# Mutating a minibinder against an HK97 gp10 family phage protein

The target is a phage protein of the HK97 gp10 family from Micrococcales, or possibly one domain of it.

Target sequence: MFDMSEVNELAQDLVKSEAKVRDEGKRIVKRGAMNVKRTARQMILASAGSRHPKWYPSSIDFDLDDDGLVAEVGPRLGKKQAFLGKILEYGTATNPPHPHMNPAADEEEPRMQEAVANMVKRALS

Starting binder sequence: MSDDDFARLAEMSDSAPPSAIDVLVWALLDARRRAGADGDDDDDALVERLSDRLEALKANPPAELDEQFPSERLLFDALIDAILERIRR

Computed backbone of the complex, before any changes:
């Protein structure tokens, strides 16, 4: 039965878990970013086929923020044809869209949710 | 957490907005404080009140948790689910 003393205990468990949750979270974020990068490359190659810009798929990479808790996945500034990312994703008046970044992120989301949920359960056990 | 509660918590921090863990720790301690102030010694009422608050937070999380992929929001949701499981045992 849950009572007032267990509220304090739960709050203490959350505080004690913070370092582990952050460390494990960084690993989950990096793995997710790597998966989105791989899936996005696969999707643009399948969607555009022989008509894809030759160098664009290899421009897709990820960057982590300073803390490693946020990742940005997409065409890396400075790589060949990277500037075509939005044109390929959303299309133009004369070019059909070839979605790859958004669907890749959507595909990874349930795996990320499961990984985070499992990590939290371990951290609070 | 209401927008007013989140704003108060953020004002107490002079460097960064609260993390998912900070928000949930504050919610737990606030629920305990309110239960003590109301003279509520019914454990079932405490569980119900805390469960309702956690469900409300999950349904309407602080906007700052909905940022880049992956977001603090995933951690917030997972923590709430784990806490609910524990308090309902």
């Amino acid at each position: 039965m849950f009572d007032m003393s267990e509220v304090n205990e739960l709050a203490q468990d959350l505080v004690k878990s913070e370092a582990k949750v952050r460390d494990e979270g960084k690993r989950i974020v990096k793995r997710g970013a790597m998966n989105v990068k791989r899936t996005a490359r696969q999707m643009i190659l399948a969607s555009a086929g022989s008509r894809h810009p030759k160098w664009y798929p290899s421009s897709i990479d990820f960057d982590l923020d300073d803390d490693g808790l946020v990742a940005e996945v997409g065409p890396r500034l400075g790589k060949k044809q990277a500037f075509l990312g939005k044109i390929l994703e959303y299309g133009t008046a004369t070019n059909p869209p070839h979605p790859h970044m958004n669907p890749a992120a959507d595909e990874e989301e349930p795996r990320m949710q499961e990984a985070v949920a499992n990590m939290v359960k371990r951290a609070l056990s | 957490m209401s927008d007013d509660d989140f704003a108060r918590l953020a004002e107490m921090s002079d460097s960064a907005p609260p993390s998912a863990i900070d928000v949930l720790v504050w919610a737990l301690l606030d629920a305990r404080r309110r239960a003590g102030a109301d003279g509520d010694d019914d454990d079932d009422a405490l569980v119900e009140r805390l469960s309702d608050r956690l469900e409300a937070l999950k349904a309407n999380p602080p906007a700052e948790l909905d940022e880049q992929f992956p977001s603090e929001r995933l951690l917030f949701d997972a923590l709430i689910d784990a806490i609910l499981e524990r308090i309902r045992r």

All structures and binding outcomes here are computed predictions, and nothing has been measured in an assay.

## Binder helices against the target's N-terminal region

Design 1 makes two mutations in the binder, p.Val25Trp and p.Ile83Met. Val25, in helix 2, rests on target Leu14 and Val15, and Ile83, in helix 5, on target Leu10 and Leu14. Predicted affinity is about the same, so the starting binder remains the parent, the best design so far and the base for the next. Trp25 trades target Leu14 for Ala11, while Met83 keeps both leucines, suggesting that these sites accept other hydrophobic shapes.

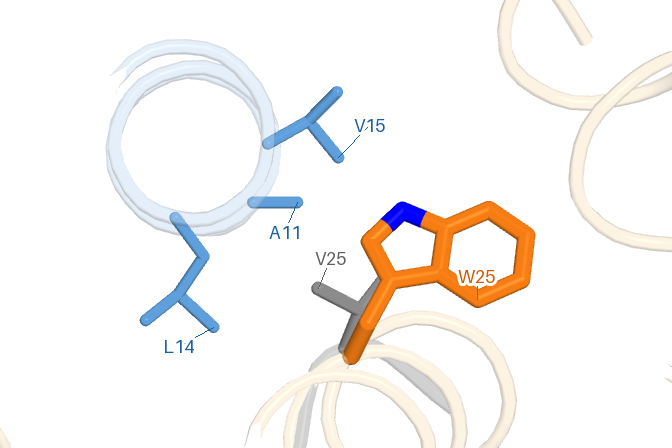
The p.Val25Trp site beside target Ala11, Leu14 and Val15, with the old side chain gray, the new one orange and target residues blue. Here and below, any dashes link polar atoms that lie close in one sampled model; a bond that most other predictions lack is treated as absent in the text.

Design 2 combines p.Leu28Pro, p.Leu46Phe and p.Leu79Met. Leu28 lies against target Leu10 and Ala11, Leu46 in helix 3 against target Asp3 and Met4, and Leu79 against target Val120. The modelled interaction gets far weaker, and the binder cannot be placed reliably. Proline is a natural suspect, since it interrupts a helix's backbone hydrogen bonding.

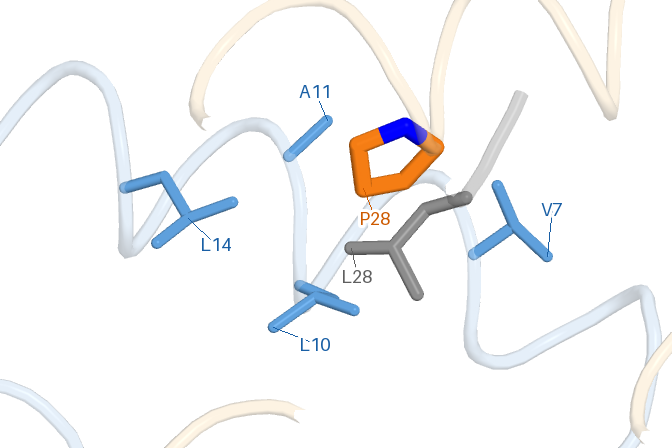
The p.Leu28Pro site with target Val7, Leu10, Ala11 and Leu14.

Design 3 carries p.Ile21Arg, p.Pro70Tyr and p.Arg86Lys. Ile21 contacts target Leu14 and Glu18, Pro70 grazes target Val70, and Arg86 leans on target Leu10 while forming a salt bridge to Asp13. Predicted affinity is much lower, with no trustworthy complex to inspect. One possible cost is putting a charge where Ile21 covers a leucine.

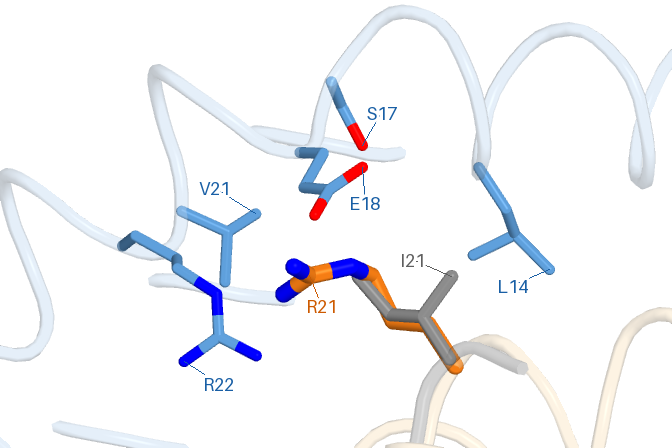
The p.Ile21Arg site with target Leu14, Glu18 and Val21.

## Helix 5 and the neighbouring helices

Design 4 pairs p.Leu50Tyr with p.Ala78Arg. Leu50 only brushes target Phe2, whereas Ala78 nestles among target Val116, Ala117 and Val120. The pair is predicted to weaken binding greatly, and no dependable arrangement emerges. Arginine is probably too long and polar for the space that alanine fills.

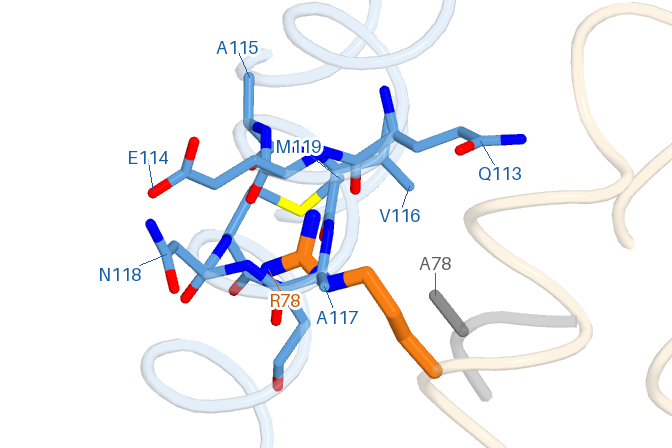
The p.Ala78Arg variant laid onto the parent's pose, near target Val116, Ala117 and Val120.

Design 5 enlarges two lightly engaged residues through p.Leu24Tyr and p.Ala82Met. Leu24 just reaches target Leu14, and Ala82 skims target Val120 and Leu124. The result is a far lower predicted affinity and an uncertain docking geometry. A faint contact may not mean there is room for a much larger side chain.

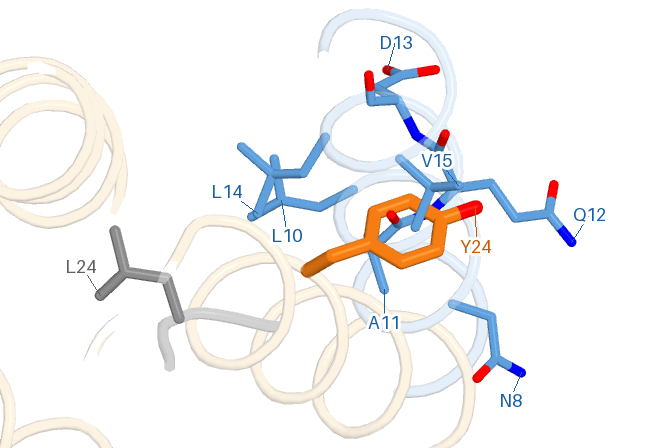
The p.Leu24Tyr variant overlaid on the parent's pose, with target Leu10, Ala11 and Leu14.

Design 6 introduces p.Leu28Val, p.Leu29Tyr and p.Leu79Arg. Leu28 and Leu29 both meet target Ala11, Leu28 also meets target Leu10, and Leu79 covers target Val120. The modelled interaction becomes much weaker, leaving no credible placement. Arginine against a valine is a plausible cause, as is the poorer helix former at binder position 28.

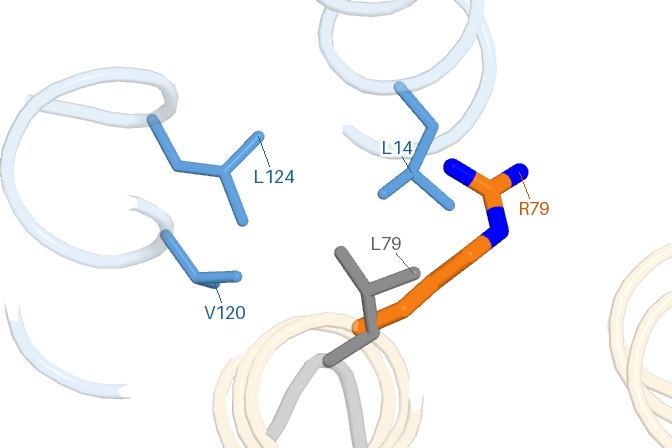
The p.Leu79Arg variant set onto the parent's pose, with target Leu14, Val120 and Leu124.

Design 7 makes p.Ala35Ile, next to target Met4, and p.Arg86Ser, at the arginine that engages target Leu10 and Asp13. Predicted affinity hardly changes, and the parent stays. Ile35 still touches target Met4, Ser86 has no lasting partner, and binder Leu28 picks up target Val7. The salt bridge therefore looks dispensable, unless the other changes offset its loss.

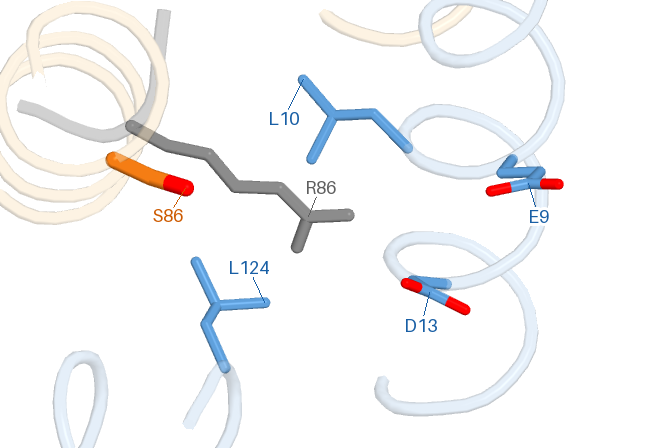
The p.Arg86Ser site with target Leu10 and Asp13.

Design 8 brings together p.Arg32Val, p.Leu75Met and p.Glu85Arg. Arg32 contacts target Met4 and hydrogen bonds to Asn8, Leu75 sits on target Val21, and Glu85 lightly touches target Lys121. These mutations are predicted to weaken binding. Val32 adds target Val7 and Met75 adds target Met119, but the hydrogen bond disappears and Arg85 puts a positive charge near target Lys121. The polar penalties seem to outweigh the extra packing.

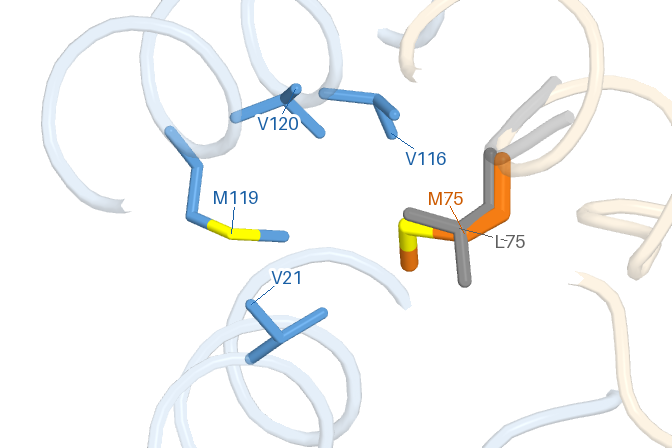
The p.Leu75Met site with target Val21, Val116, Met119 and Val120.

Design 9 consists of p.Leu9Tyr, p.Phe69Gly and p.Ala82Thr. Leu9, in helix 1, has no consistent target contact, the loop residue Phe69 grazes target Val70, and Ala82 skims target Val120 and Leu124. Predicted affinity is higher, and all three mutations pass into the new parent. Tyr9 reaches target Val15, Thr82 settles against target Val120, Lys121 and Leu124, and Gly69 remains marginal. Threonine may fill a gap too small for the methionine of design 5, though no mutation can be credited alone.

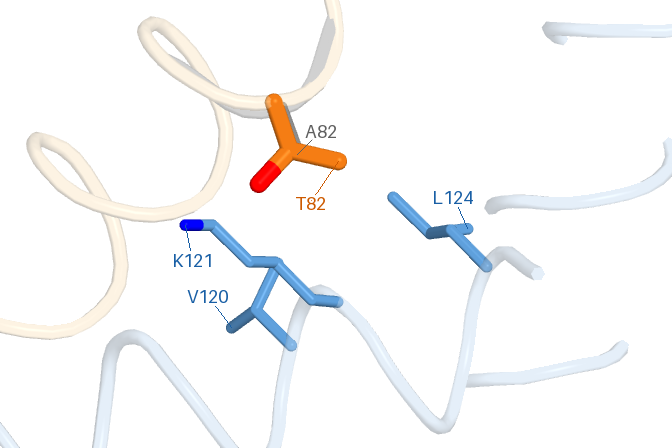
The p.Ala82Thr site with target Val120, Lys121 and Leu124.

Design 10 alters neighbours in helix 5 with p.Leu74Phe and p.Leu75Arg. In the new parent, Leu74 lies on target Gln113 and Val116, and Leu75 on target Val21. The modelled interaction gets far weaker, and the binding geometry is unresolved. This largely nonpolar patch may reject the charge, the rigid ring or both.

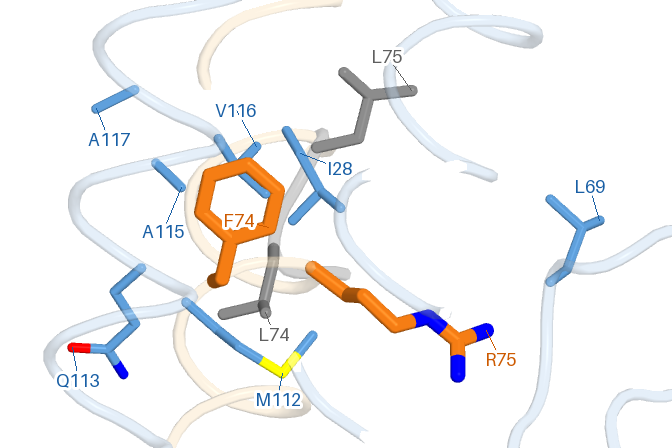
The p.Leu74Phe and p.Leu75Arg variant laid onto the parent's pose, with target Met112, Gln113 and Val116.

## Helix 2 and the contacts around it

Design 11 contains p.Leu28Phe, p.Arg32Lys and p.Glu72Gly. Leu28 fits among target Val7, Leu10 and Ala11, Arg32 meets target Met4 and hydrogen bonds to Asn8, and Glu72 forms a salt bridge with target Arg22. Predicted affinity is far lower. Phe28 keeps the leucine's partners and adds target Leu14, but Lys32 makes only glancing contact and Gly72 none that persists. Losing both polar links probably matters, and the ring may also disturb the fit, since helix 3 contacts rearrange.

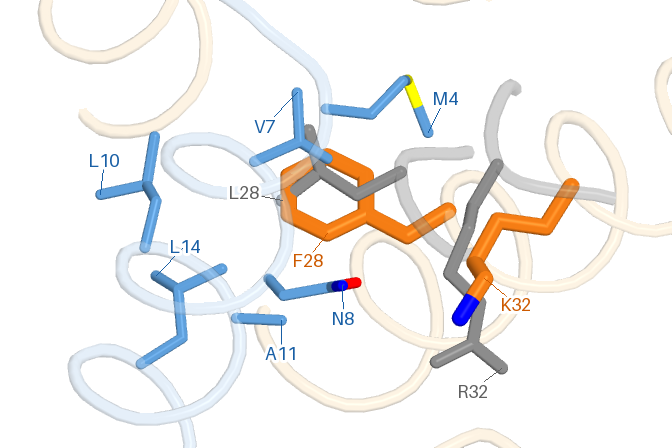
The p.Leu28Phe and p.Arg32Lys sites with target Met4, Val7, Asn8 and Leu14.

Design 12 applies p.Ala35Glu, p.Leu50Ile and p.Leu75Glu to residues resting on target Met4, Phe2 and Val21, respectively. The set is predicted to weaken binding sharply, and yields no reliable complex. Both charges tried at binder position 75 accompany a large loss, which suggests that this site needs a nonpolar side chain.

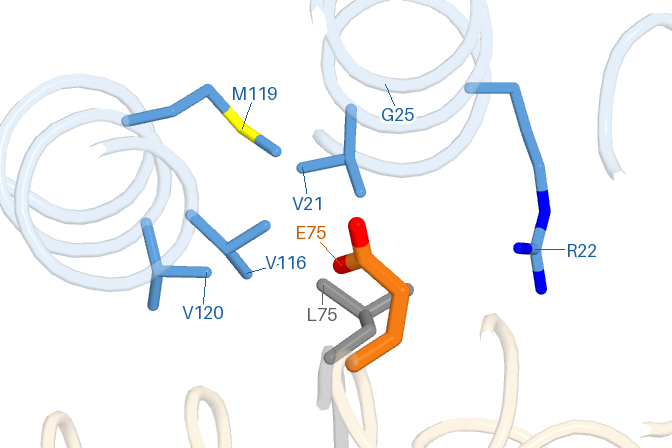
The p.Leu75Glu variant overlaid on the parent's pose, with target Val21, Val116 and Met119.

Design 13 joins p.Ile21Asn to p.Leu24Trp. Ile21 covers target Leu14 and Glu18, while Leu24 sits at the edge of that same leucine. The modelled interaction is much weaker, with the binder's position in doubt. Asparagine may strip away hydrophobic cover, and tryptophan may crowd its neighbours.

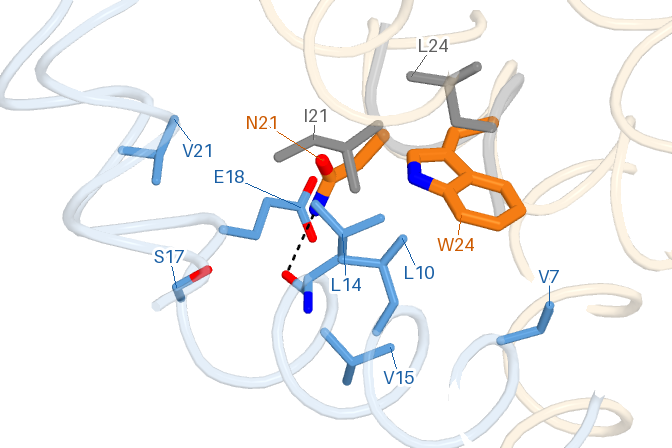
The p.Ile21Asn and p.Leu24Trp sites with target Leu10, Leu14 and Glu18.

Design 14 has p.Met1Gln and p.Leu28Trp. Binder Met1 touches target Val15 and makes a backbone hydrogen bond to target Asn8, and Leu28 contacts target Val7, Leu10 and Ala11. Predicted affinity comes out much lower. Gln1 disengages, and Trp28 gives up target Leu10 while hydrogen bonding to target Asn8 and the Val7 backbone. Binder Arg32 loses its own bond to Asn8, and binder Val25 loses target Leu14, so the indole apparently gains contacts at its neighbours' expense.

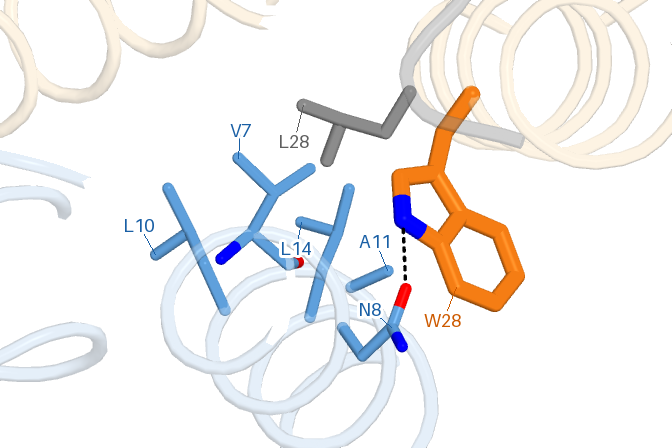
The p.Leu28Trp site with target Val7, Asn8, Leu10 and Ala11.

Design 15 combines p.Leu28Met, p.Leu29Val and p.Ile83Tyr. Leu28 has the partners just described, Leu29 now only brushes target Ala11, and Ile83 spans target Leu10 and Leu14. Together they are predicted to weaken binding greatly. Met28 lets go of target Leu10, and Val29 has no stable contact. Tyr83 hydrogen bonds to the backbone of target Leu10 and reaches target Leu124, which binder Thr82 loses, so the ring may displace useful packing.

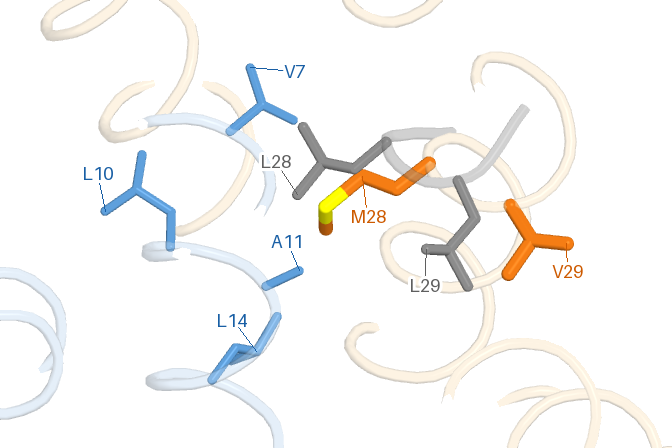
The p.Leu28Met and p.Leu29Val sites with target Val7, Leu10 and Ala11.

## The rim near target Glu18 and Leu69, and the adjoining core

Design 16 makes p.Ser19Thr and p.Ser71Gly. Ser19, in a loop, lightly touches target Glu18 and Arg22, and Ser71, early in helix 5, hydrogen bonds to the backbone of target Leu69. The modelled interaction gets stronger, and this design becomes the parent. Thr19 hydrogen bonds to target Glu18, and Gly71 bonds backbone to backbone with target Leu69. Binder Leu74 gains target Met112, while binder Arg32 leaves target Met4. Threonine's branch may orient its hydroxyl, and glycine may allow a closer approach, but their effects are not separated.

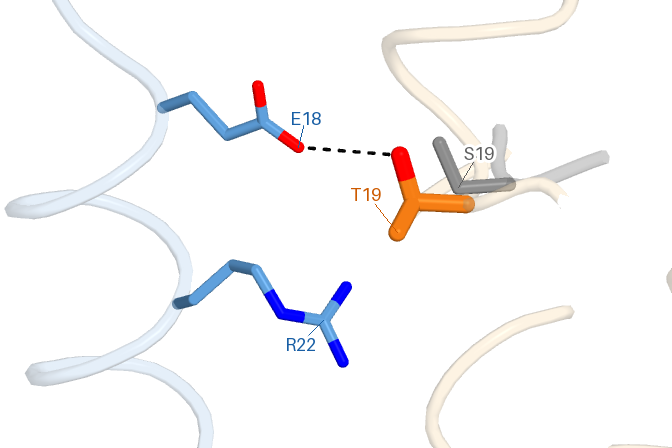
The p.Ser19Thr site with target Glu18 and Arg22.

Design 17 carries p.Ile21Glu, p.Leu28Tyr and p.Glu85Asp. Ile21 lies on target Leu14 and Glu18, Leu28 on target Val7, Leu10 and Ala11, and Glu85 grazes target Lys121. Predicted affinity is far lower, and no convincing complex forms. Glu21 could repel target Glu18, and tyrosine may fit poorly in the leucine's place.

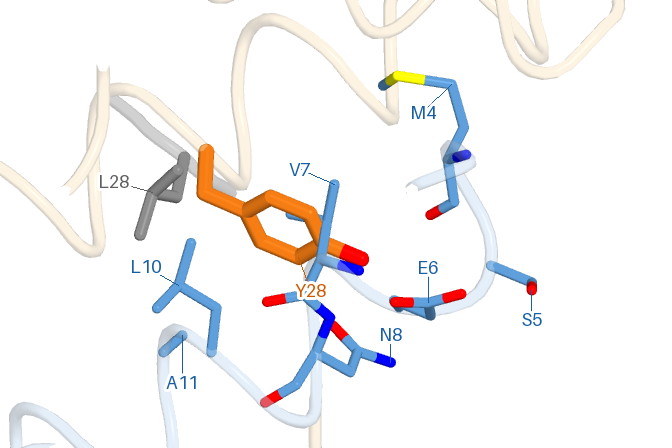
The p.Leu28Tyr variant set onto the parent's pose, with target Val7, Asn8, Leu10 and Ala11.

Design 18 pairs the reversion p.Tyr9Leu with p.Glu72Tyr. Tyr9 rests on target Val15, and Glu72 forms its salt bridge with target Arg22. The modelled interaction gets weaker. Both contacts vanish, although Tyr72 hydrogen bonds to target Asp67 and lies against target Leu69 and Val70. The new contacts seem not to repay the loss of one or both old ones.

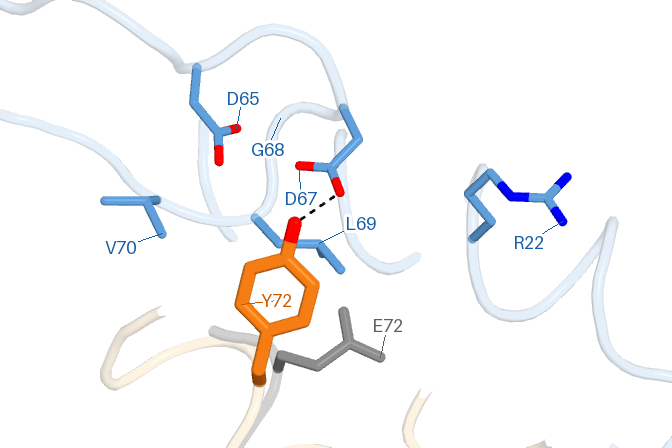
The p.Glu72Tyr site with target Arg22, Asp67, Leu69 and Val70.

Design 19 introduces p.Leu24Met, p.Leu74Ile and p.Ile87Lys. Leu24 skims target Leu14, Leu74 contacts target Met112, Gln113 and Val116, and Ile87 sits against target Phe2. The combination is predicted to weaken binding severely. Met24 and Ile74 keep the same partners, but Lys87 leaves target Phe2 and only brushes target Met1. The binder shifts, losing contacts that include Thr19's hydrogen bond, so Ile87 may be a hydrophobic anchor.

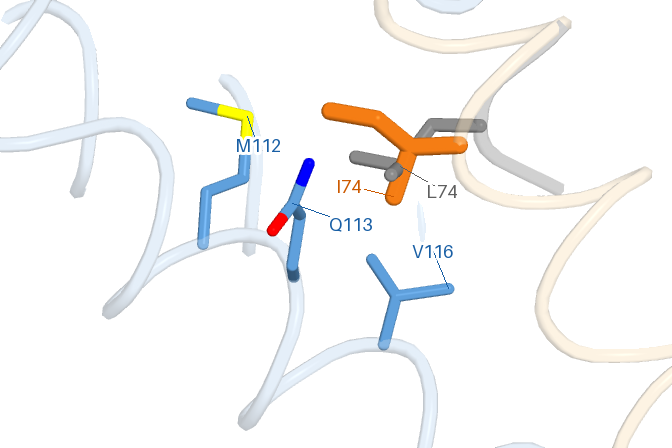
The p.Leu74Ile site with target Met112, Gln113 and Val116.

## The whole interface

Design 16 is the best overall, with a confidently modelled interface and far higher predicted affinity than the start. It carries p.Leu9Tyr, p.Ser19Thr, p.Phe69Gly, p.Ser71Gly and p.Ala82Thr.

Final binder sequence: MSDDDFARYAEMSDSAPPTAIDVLVWALLDARRRAGADGDDDDDALVERLSDRLEALKANPPAELDEQGPGERLLFDALIDTILERIRR

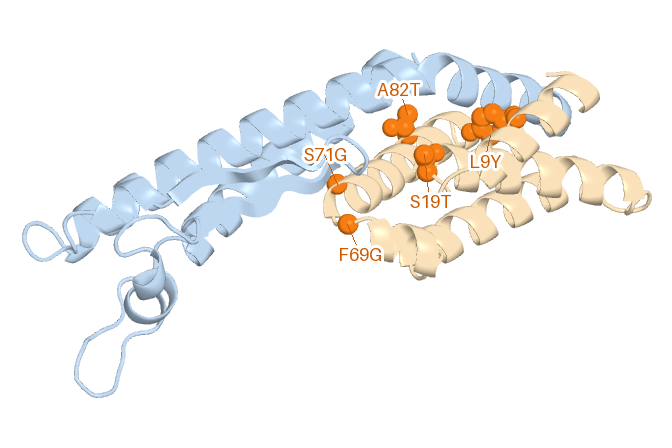
The final complex, with the target pale blue, the binder pale orange and side chains that differ from the start as orange spheres.

The predictions favor an aliphatic core. Binder Ile21, Val25, Leu28, Leu75 and Ile83 cover the target's helical surface from Val7 to Val21. Binder Leu74, Ala78, Leu79 and Thr82 follow target Met112 to Leu124, with small side chains preferred at 78 and 82, while binder Leu46, Val47 and Ile87 hold the target's N terminus.

Around that core, they favor Tyr9 on target Val15, a Thr19 hydroxyl for target Glu18, Gly71 against the backbone of target Leu69, and an acidic Glu72 opposite target Arg22. Binder Arg32 also seems worth keeping, while positions 25, 35 and 86 show some tolerance.

They disfavor charges at binder positions 21, 75, 78, 79 and 87, large rings at 24, and every replacement tried for Leu28. These mutations all come in combinations, so each warning is an inference. On this target, predicted affinity rises when lightly engaged positions gain contacts and the existing core is left in place.